Designing a nanobody against an archaeal acylphosphatase

The target is acylphosphatase from Candidatus Altiarchaeales archaeon HGW-Altiarchaeales-1: MYKIKIKGIVQGVGFRPFIYRECVKRNLNGYVKNTGEGVEVVIDDDIENFTEILKGEIPPLARIESYEIFDLNETDKFNGFKILESSEGKGISFVPADAL

The starting binder is a nanobody (VHH): QVQLVESGGGSVQAGGSLRLSCAASGNIGIIEFMGWFRQAPGKEREGVAALDKDGTLLYYADSVKGRFTVSLDNAKNTVYLQMNSLKPEDTALYYCAATVGTGVRGLLNPRRYDYWGQGTQVTVSA

Predicted complex (target, then binder):
Amino acid sequence: MYKIKIKGIVQGVGFRPFIYRECVKRNLNGYVKNTGEGVEVVIDDDIENFTEILKGEIPPLARIESYEIFDLNETDKFNGFKILESSEGKGISFVPADAL
Amino acid sequence: QVQLVESGGGSVQAGGSLRLSCAASGNIGIIEFMGWFRQAPGKEREGVAALDKDGTLLYYADSVKGRFTVSLDNAKNTVYLQMNSLKPEDTALYYCAATVGTGVRGLLNPRRYDYWGQGTQVTVSA
């Protein structure tokens, strides 16, 4: 399980819907949400496939200044990929994901 | 071949700051990632920080997160390690390293790295 913290011009520019669409297309499971510092993504596997999204064509108003990868050393799995509200994720213990 | 030369090591008191530099030369176009490693006396070499060739992906060991910053100056082919809030346990010989491998896993693992500098000593006194 990986957490990716993305900094830059990534809020209010269509970035979260973009991450959602690319993750669904690639069968990456997890979530994306806004944070005080940018955008947080969590995926349960395949970090290499995820980083290809960030190297591709991002929304025209978005800018990635940097991103950091954290290995959470967890084996739990998500069902599907979701966009979360900024306050979500606290107290979520791998709730059943919707098939979006 | 790739050559890496570290500089900027020295002695500081706890709470102080140092900035390490790593100048890369030779066939640097093959490099995918660069990293900083350290080895304290009697300990194994450990990863400190890493970045990709564009300076966009950043990776830090938990022990230095929030205190150290890695960065790249493409015009000078130089990687920096800014070390703030230094502690006695940061005392080590610091190495710059480079790899041609393309995966983003294990970037703090010394076994991933093909090219190494000579090291620069950092000493932090209480």

The site centres on a target strand, E65 to L72, and a helix bearing I47, E48 and T51. At the start, the binder's CDR2 loop lies along the strand, while V104 in its CDR3 meets the helix. Residues are numbered sequentially along each chain, not by an antibody scheme.

All structures and binding outcomes here are computed, and none is measured. Each step makes substitutions in the binder and is compared with the incumbent, the best design so far.

1. What happens with T56I in CDR2 and V104P in CDR3? Prediction: the variant binds much more weakly, and the starting design stays. No reliable complex emerges. T56 pairs its backbone with target Y67, and V104 hydrogen-bonds through its backbone to target E48. Proline lacks a backbone NH and could disrupt that bond, though either substitution may be responsible.

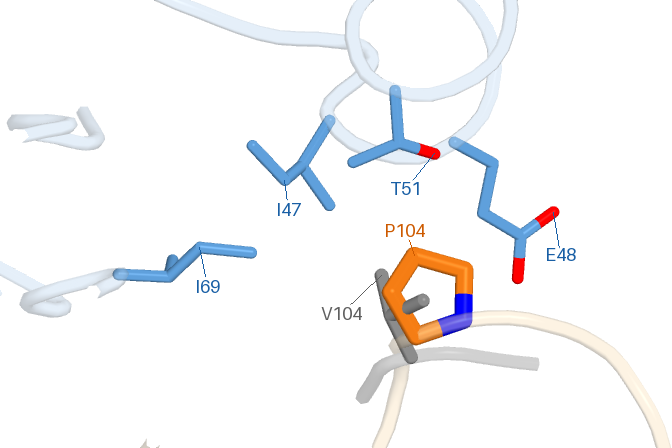
V104P beside target I47, E48, T51 and I69, with the old side chain gray, the new one orange and target residues blue. Each close-up shows one of several predicted models, with close polar atoms joined by dashes; the text follows the consensus of the predictions, so the two can differ.

2. How do L58R in CDR2 and G103R in CDR3 fare? Prediction: they bind much more tightly and become the incumbent. L58 rests against target S66 and pairs its backbone with Y67; R58 gives up the former but extends the pairing to target I69. Binder Y60 also pairs with I69, and Y59 gains packing and a hydrogen bond with target D71, although R105 leaves target I47. Position 103 only grazes target E48 before and after. Longer strand pairing plausibly explains the gain, and positive charge may suit this acidic surface, but neither arginine is tested alone.

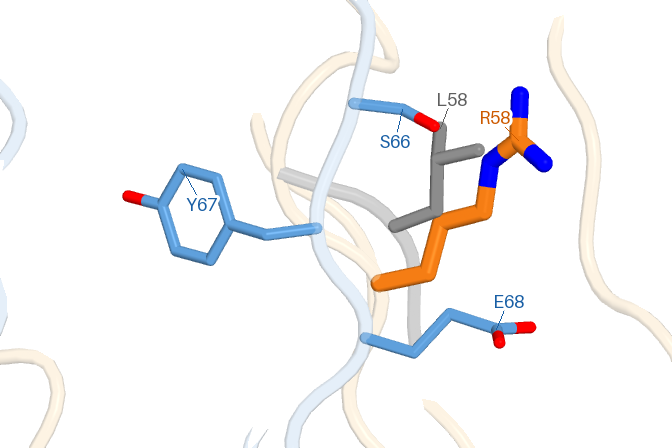
L58R with target S66, Y67 and E68.

3. What follows from L57V and R103N? Prediction: binding is far worse, with no settled pose, so the incumbent stands. L57 lies against target Y67 and I69, which the shorter valine may cover poorly. Asparagine also removes a positive charge near target E48.

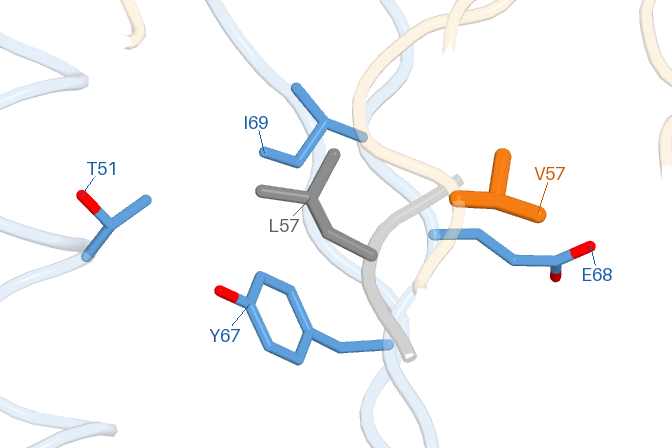
L57V, overlaid on the earlier design's pose, with target T51, Y67, E68 and I69.

4. What about R58Y with V104R? Prediction: the pair binds much more weakly and is dropped. The model cannot place it with confidence. Tyrosine puts a bulky ring where R58 runs along the target strand, and arginine brings a long, charged chain where V104 nestles against target I47 and T51. Either could spoil the fit.

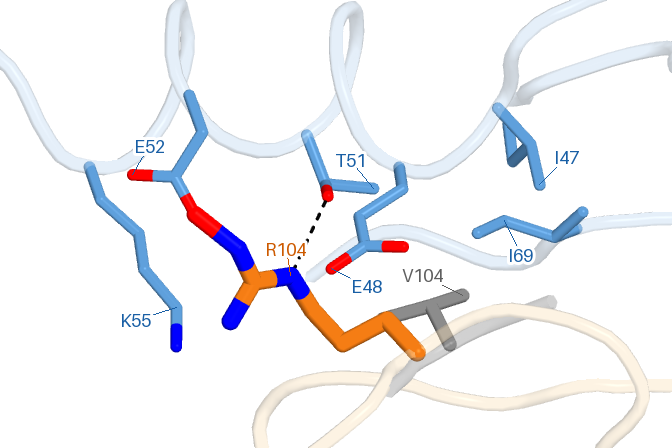
V104R among target I47, E48, T51 and I69.

5. What do R58K and Y59F do? Prediction: the design binds far worse, and the incumbent holds. K58 keeps the backbone pairing with target Y67 and I69. F59 still touches target I69 and D71 and adds Y2, but has no hydroxyl to hydrogen-bond with D71. Binder Y60 also loses its backbone bond to D71, and D62 leaves target L72. The hydroxyl may anchor this end of the interface, though lysine could share the blame.

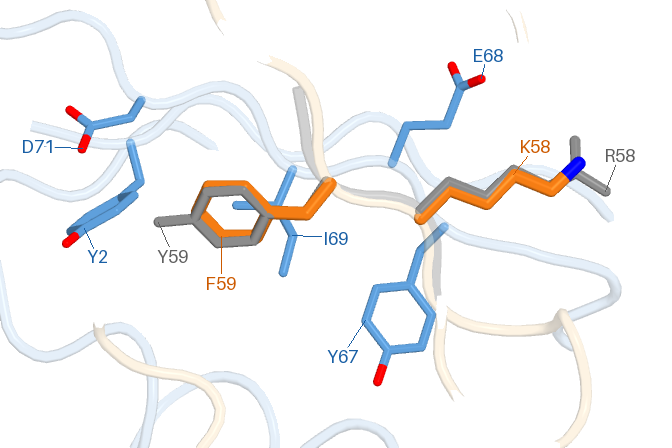
R58K and Y59F with target Y2, Y67, E68, I69 and D71.

6. How does L57S do alongside R58Y? Prediction: it binds much more weakly, yields no dependable pose and is set aside. Small, polar serine offers little to replace leucine's hydrophobic contact with target Y67 and I69, while tyrosine again displaces the arginine on the paired strand.

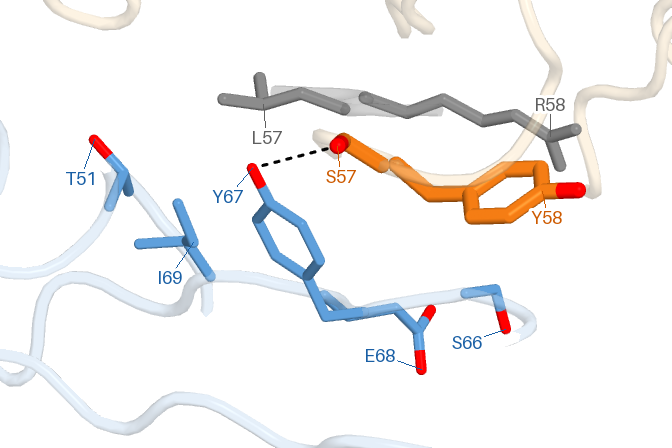
R58Y and L57S near target S66, Y67, E68 and I69.

7. What comes of L57I and R103S? Prediction: binding is much worse, the docking is uncertain, and the incumbent remains. Isoleucine is as hydrophobic as leucine but branches nearer the backbone, so it may sit differently on target Y67 and I69. The charge lost near target E48 is another possible cause.

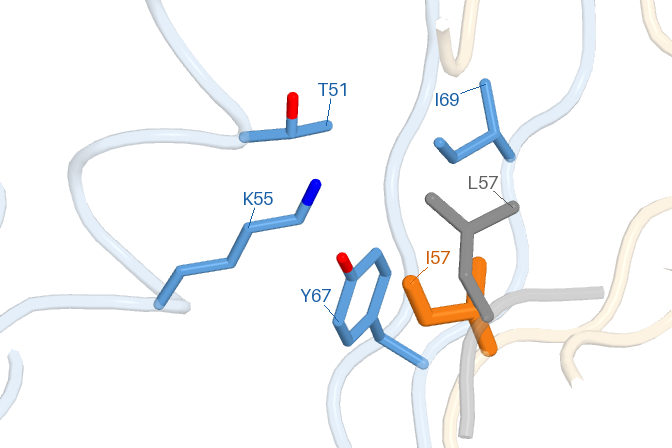
L57I with target T51, K55, Y67 and I69.

8. What if Y59R accompanies V104L? Prediction: the variant binds far more weakly and is discarded, with no trustworthy complex to inspect. Arginine could in principle pair with target D71, but it gives up the ring that lies on I69 and D71. Leucine may crowd the valine's place beside target I47 and T51.

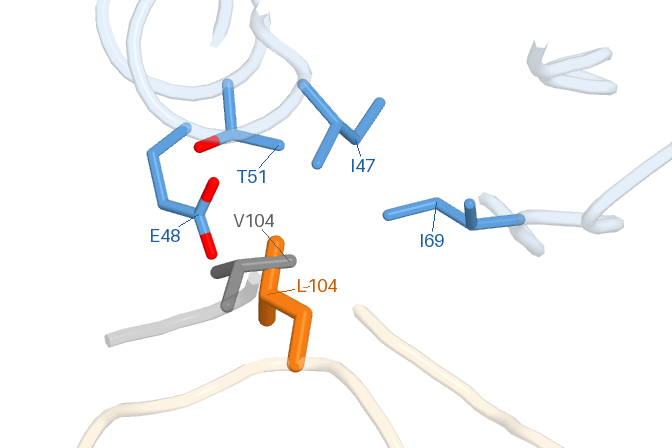
V104L beside target I47, E48, T51 and I69.

9. What is the effect of D52N in CDR2 and N109S in CDR3? Prediction: this design binds better and takes over as incumbent. Neither position touches the target consistently, before or after. Binder T56 even loses its packing on target Y67, and R105 a salt bridge with target D45, so the contacts do not explain the gain. Removing a negative charge or altering loop shape might contribute.

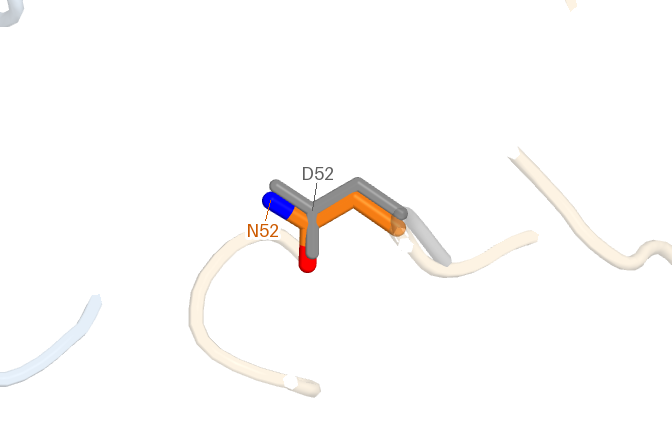
D52N, with no target residue near enough to draw.

10. How do T56I and Y59R behave together? Prediction: they bind much worse and are not kept. No convincing pose is found. T56 bonds to target Y67 through its backbone, so a larger hydrophobic side chain has no obvious job there, and Y59R again removes the ring and hydroxyl that meet target D71.

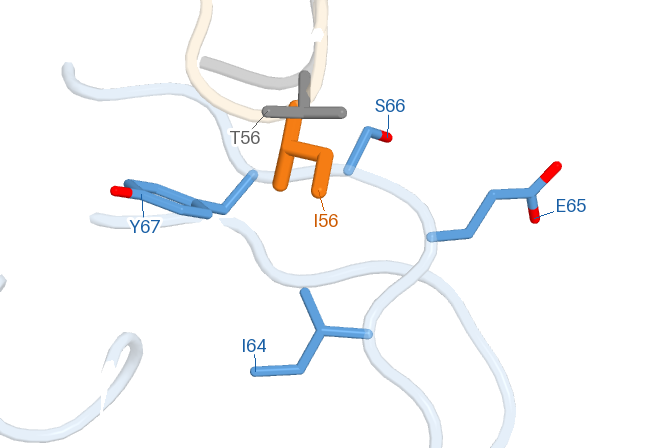
T56I with target I64, E65, S66 and Y67.

11. What about V104I and L108I, both in CDR3? Prediction: the design binds more weakly, leaving the incumbent in place. I104 keeps the backbone bond to target E48 and the contact with T51, and adds I47. I108 presses on target D71, which leucine only brushes. Binder R105 regains its salt bridge with target D45, while R103 comes off E48. The contacts give no clear cause, and added packing alone does not ensure a better prediction.

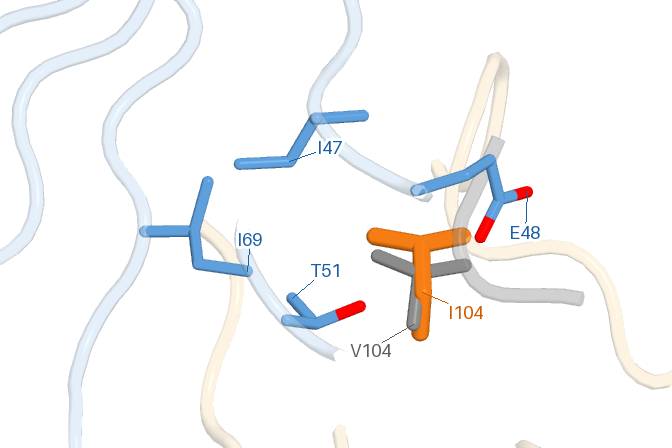
V104I with target I47, E48, T51 and I69.

12. What results from R58Y with L108R? Prediction: binding is far weaker, without a credible pose, and the incumbent continues. R58 lies against target E68 in the incumbent, and L108R offers a positive charge near target D71. R58Y has now fared badly with different partners, suggesting that tyrosine suits this position poorly.

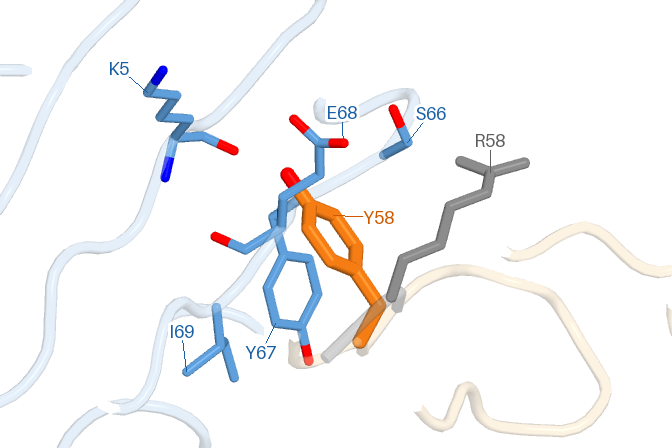
R58Y, superposed on the earlier design's pose, near target S66, Y67, E68 and I69.

13. What do T102D and R103K bring to CDR3? Prediction: the design binds more tightly and becomes the incumbent. T102 skims target E48, whereas D102 makes no lasting contact; K103 rests on E48 as arginine does. The gains lie in the binder's framework, where D62 touches target N73 and hydrogen-bonds to its backbone, and K65 meets target L72. The binder may settle slightly differently, but the credit cannot be divided.

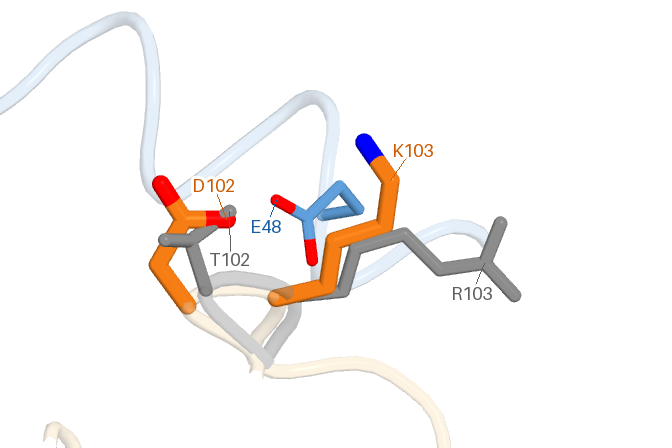
R103K and T102D beside target E48.

14. How does Y59T fare with K103R? Prediction: it binds much worse and is passed over. T59 loses target D71 and only brushes E68 and I69, while position 103 stays on target E48. Binder R58 loses the salt bridge it makes with E68 in the incumbent, and K65 forms one instead. New contacts from binder V104 and R105 do not compensate. Losing the tyrosine is the likelier cause.

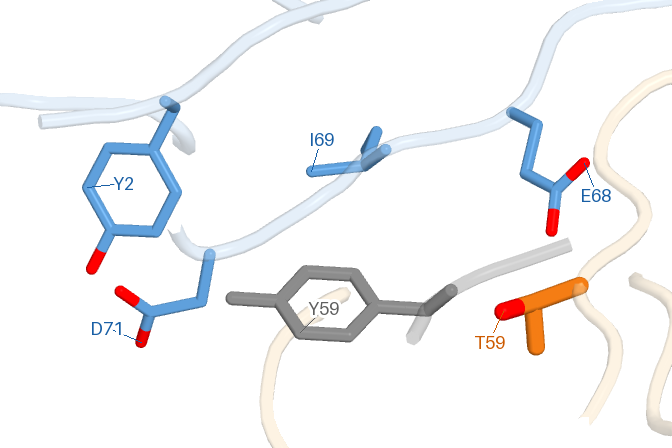
Y59T with target Y2, E68, I69 and D71.

15. What happens with T56S and L57I? Prediction: binding is much weaker, so the incumbent is retained. S56 preserves the backbone bond to target Y67, but I57 touches only Y67, losing I69. The framework contacts with target L72 and N73 disappear, and binder K65 nears the like-charged target K3, though R105 gains a salt bridge with target D46. Poorer coverage of I69 may let the binder shift.

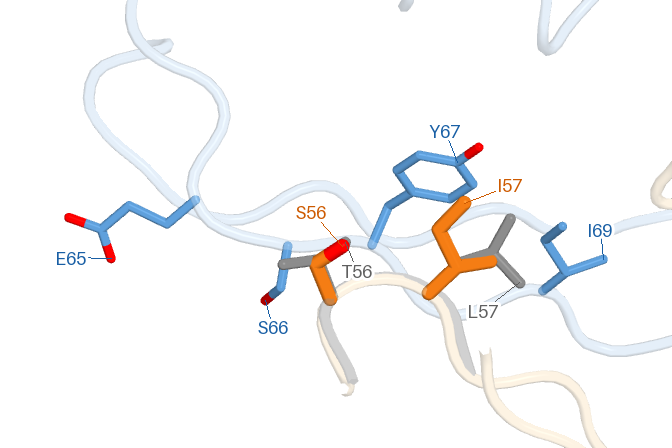
T56S and L57I along target E65, S66, Y67 and I69.

16. What about L57V with R58T? Prediction: this pair binds far worse and is left behind. Valine, like isoleucine, keeps target Y67 but misses I69. T58 retains the backbone pairing and escapes arginine's closeness to positive target K7, yet loses the packing and salt bridge with target E68. Binder Y60 also leaves E68, while V104 gains packing on target E48 and I69. Backbone pairing alone seems insufficient.

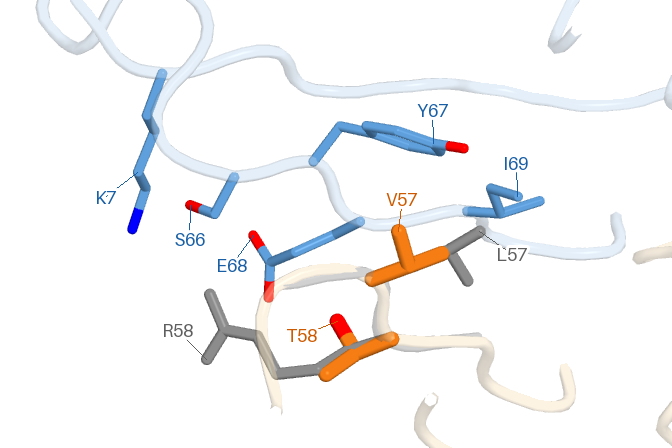
R58T and L57V with target K7, S66, Y67, E68 and I69.

17. What do L57M and K103R change? Prediction: binding is about the same, and the incumbent keeps its place. Methionine spans target Y67 and I69 as leucine does, and arginine meets target E48 as lysine does. This suggests that position 57 needs hydrophobic reach, and it points further to Y59T as the trouble in step 14.

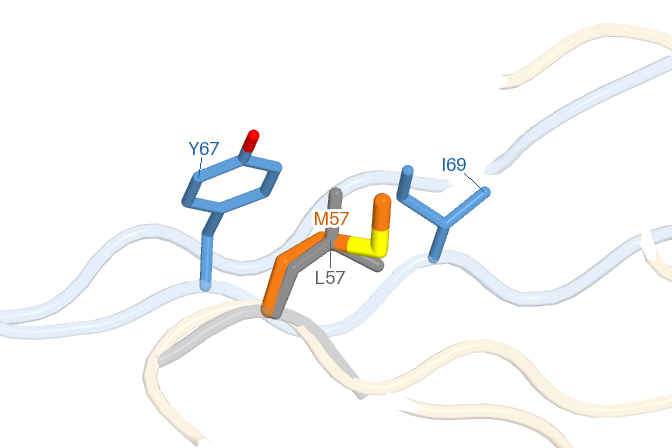
L57M against target Y67 and I69.

18. What follows from R58E and L108Y? Prediction: the variant binds much more weakly, has no well-defined pose and is rejected. Glutamate might suit target K7, but it would turn the salt bridge with target E68 into a repulsion. Tyrosine also adds bulk where L108 touches target D71.

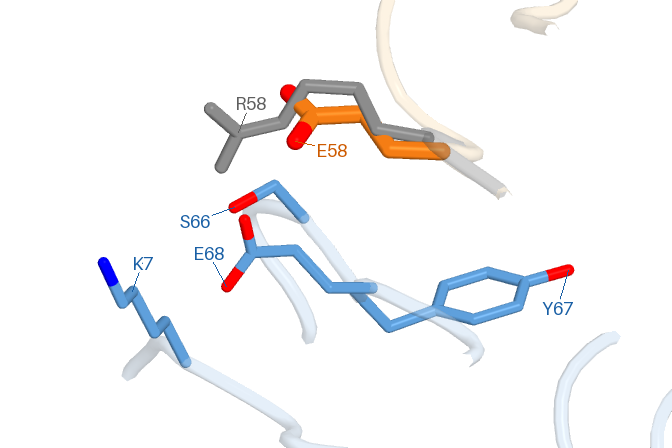
R58E, placed on the earlier design's pose, with target K7, S66, Y67 and E68.

19. How does R58E do with Y59R? Prediction: it binds far worse, again with no reliable docking, and the incumbent stays. The pair keeps a positive residue in this stretch but moves it along, probably leaving an acid facing target E68 and no ring to lie on I69 and D71.

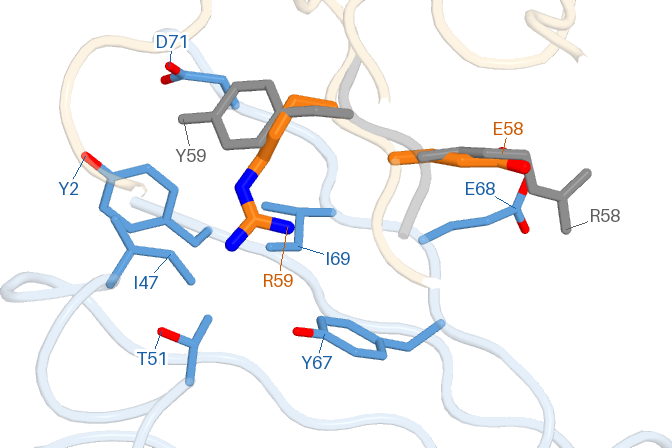
R58E and Y59R, overlaid on the earlier design's pose, near target Y67, E68, I69 and D71.

The best design comes from step 13 and carries D52N, L58R, T102D, G103K and N109S relative to the start. It is predicted to bind much more tightly than the starting nanobody, with a confidently modelled interface.

Its sequence is: QVQLVESGGGSVQAGGSLRLSCAASGNIGIIEFMGWFRQAPGKEREGVAALNKDGTLRYYADSVKGRFTVSLDNAKNTVYLQMNSLKPEDTALYYCAATVGDKVRGLLSPRRYDYWGQGTQVTVSA

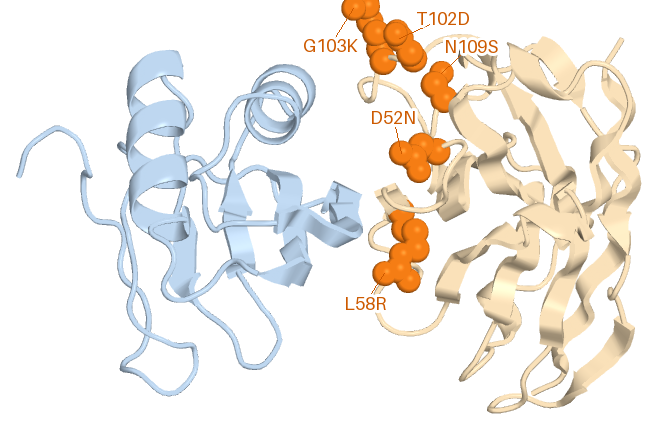
The final complex, with the target pale blue, the binder pale orange and side chains that differ from the start as orange spheres.

The predictions favor a binder that pairs its backbone with the target strand at Y67, I69 and D71, using positions 56, 58, 60 and 62. Side chains appear to secure that pairing: leucine or methionine at 57 to span target Y67 and I69, arginine at 58 to reach target E68, and tyrosine at 59 to cover I69 and hydrogen-bond to D71. Framework Y60, D62 and K65 extend the contact over target F70, L72 and N73. At the helix, the predictions favor compact valine at 104 against target I47 and T51, with lysine or arginine at 103 beside E48.

Because substitutions come in pairs, the warnings are inferences. The predictions disfavor short or beta-branched residues at 57, any tested replacement of R58 or Y59, proline or larger residues at 104, and small neutral residues at 103. They also give no reason to change T56 or L108. Even swaps that look conservative deserve caution here when they remove a hydroxyl or shorten a side chain's reach.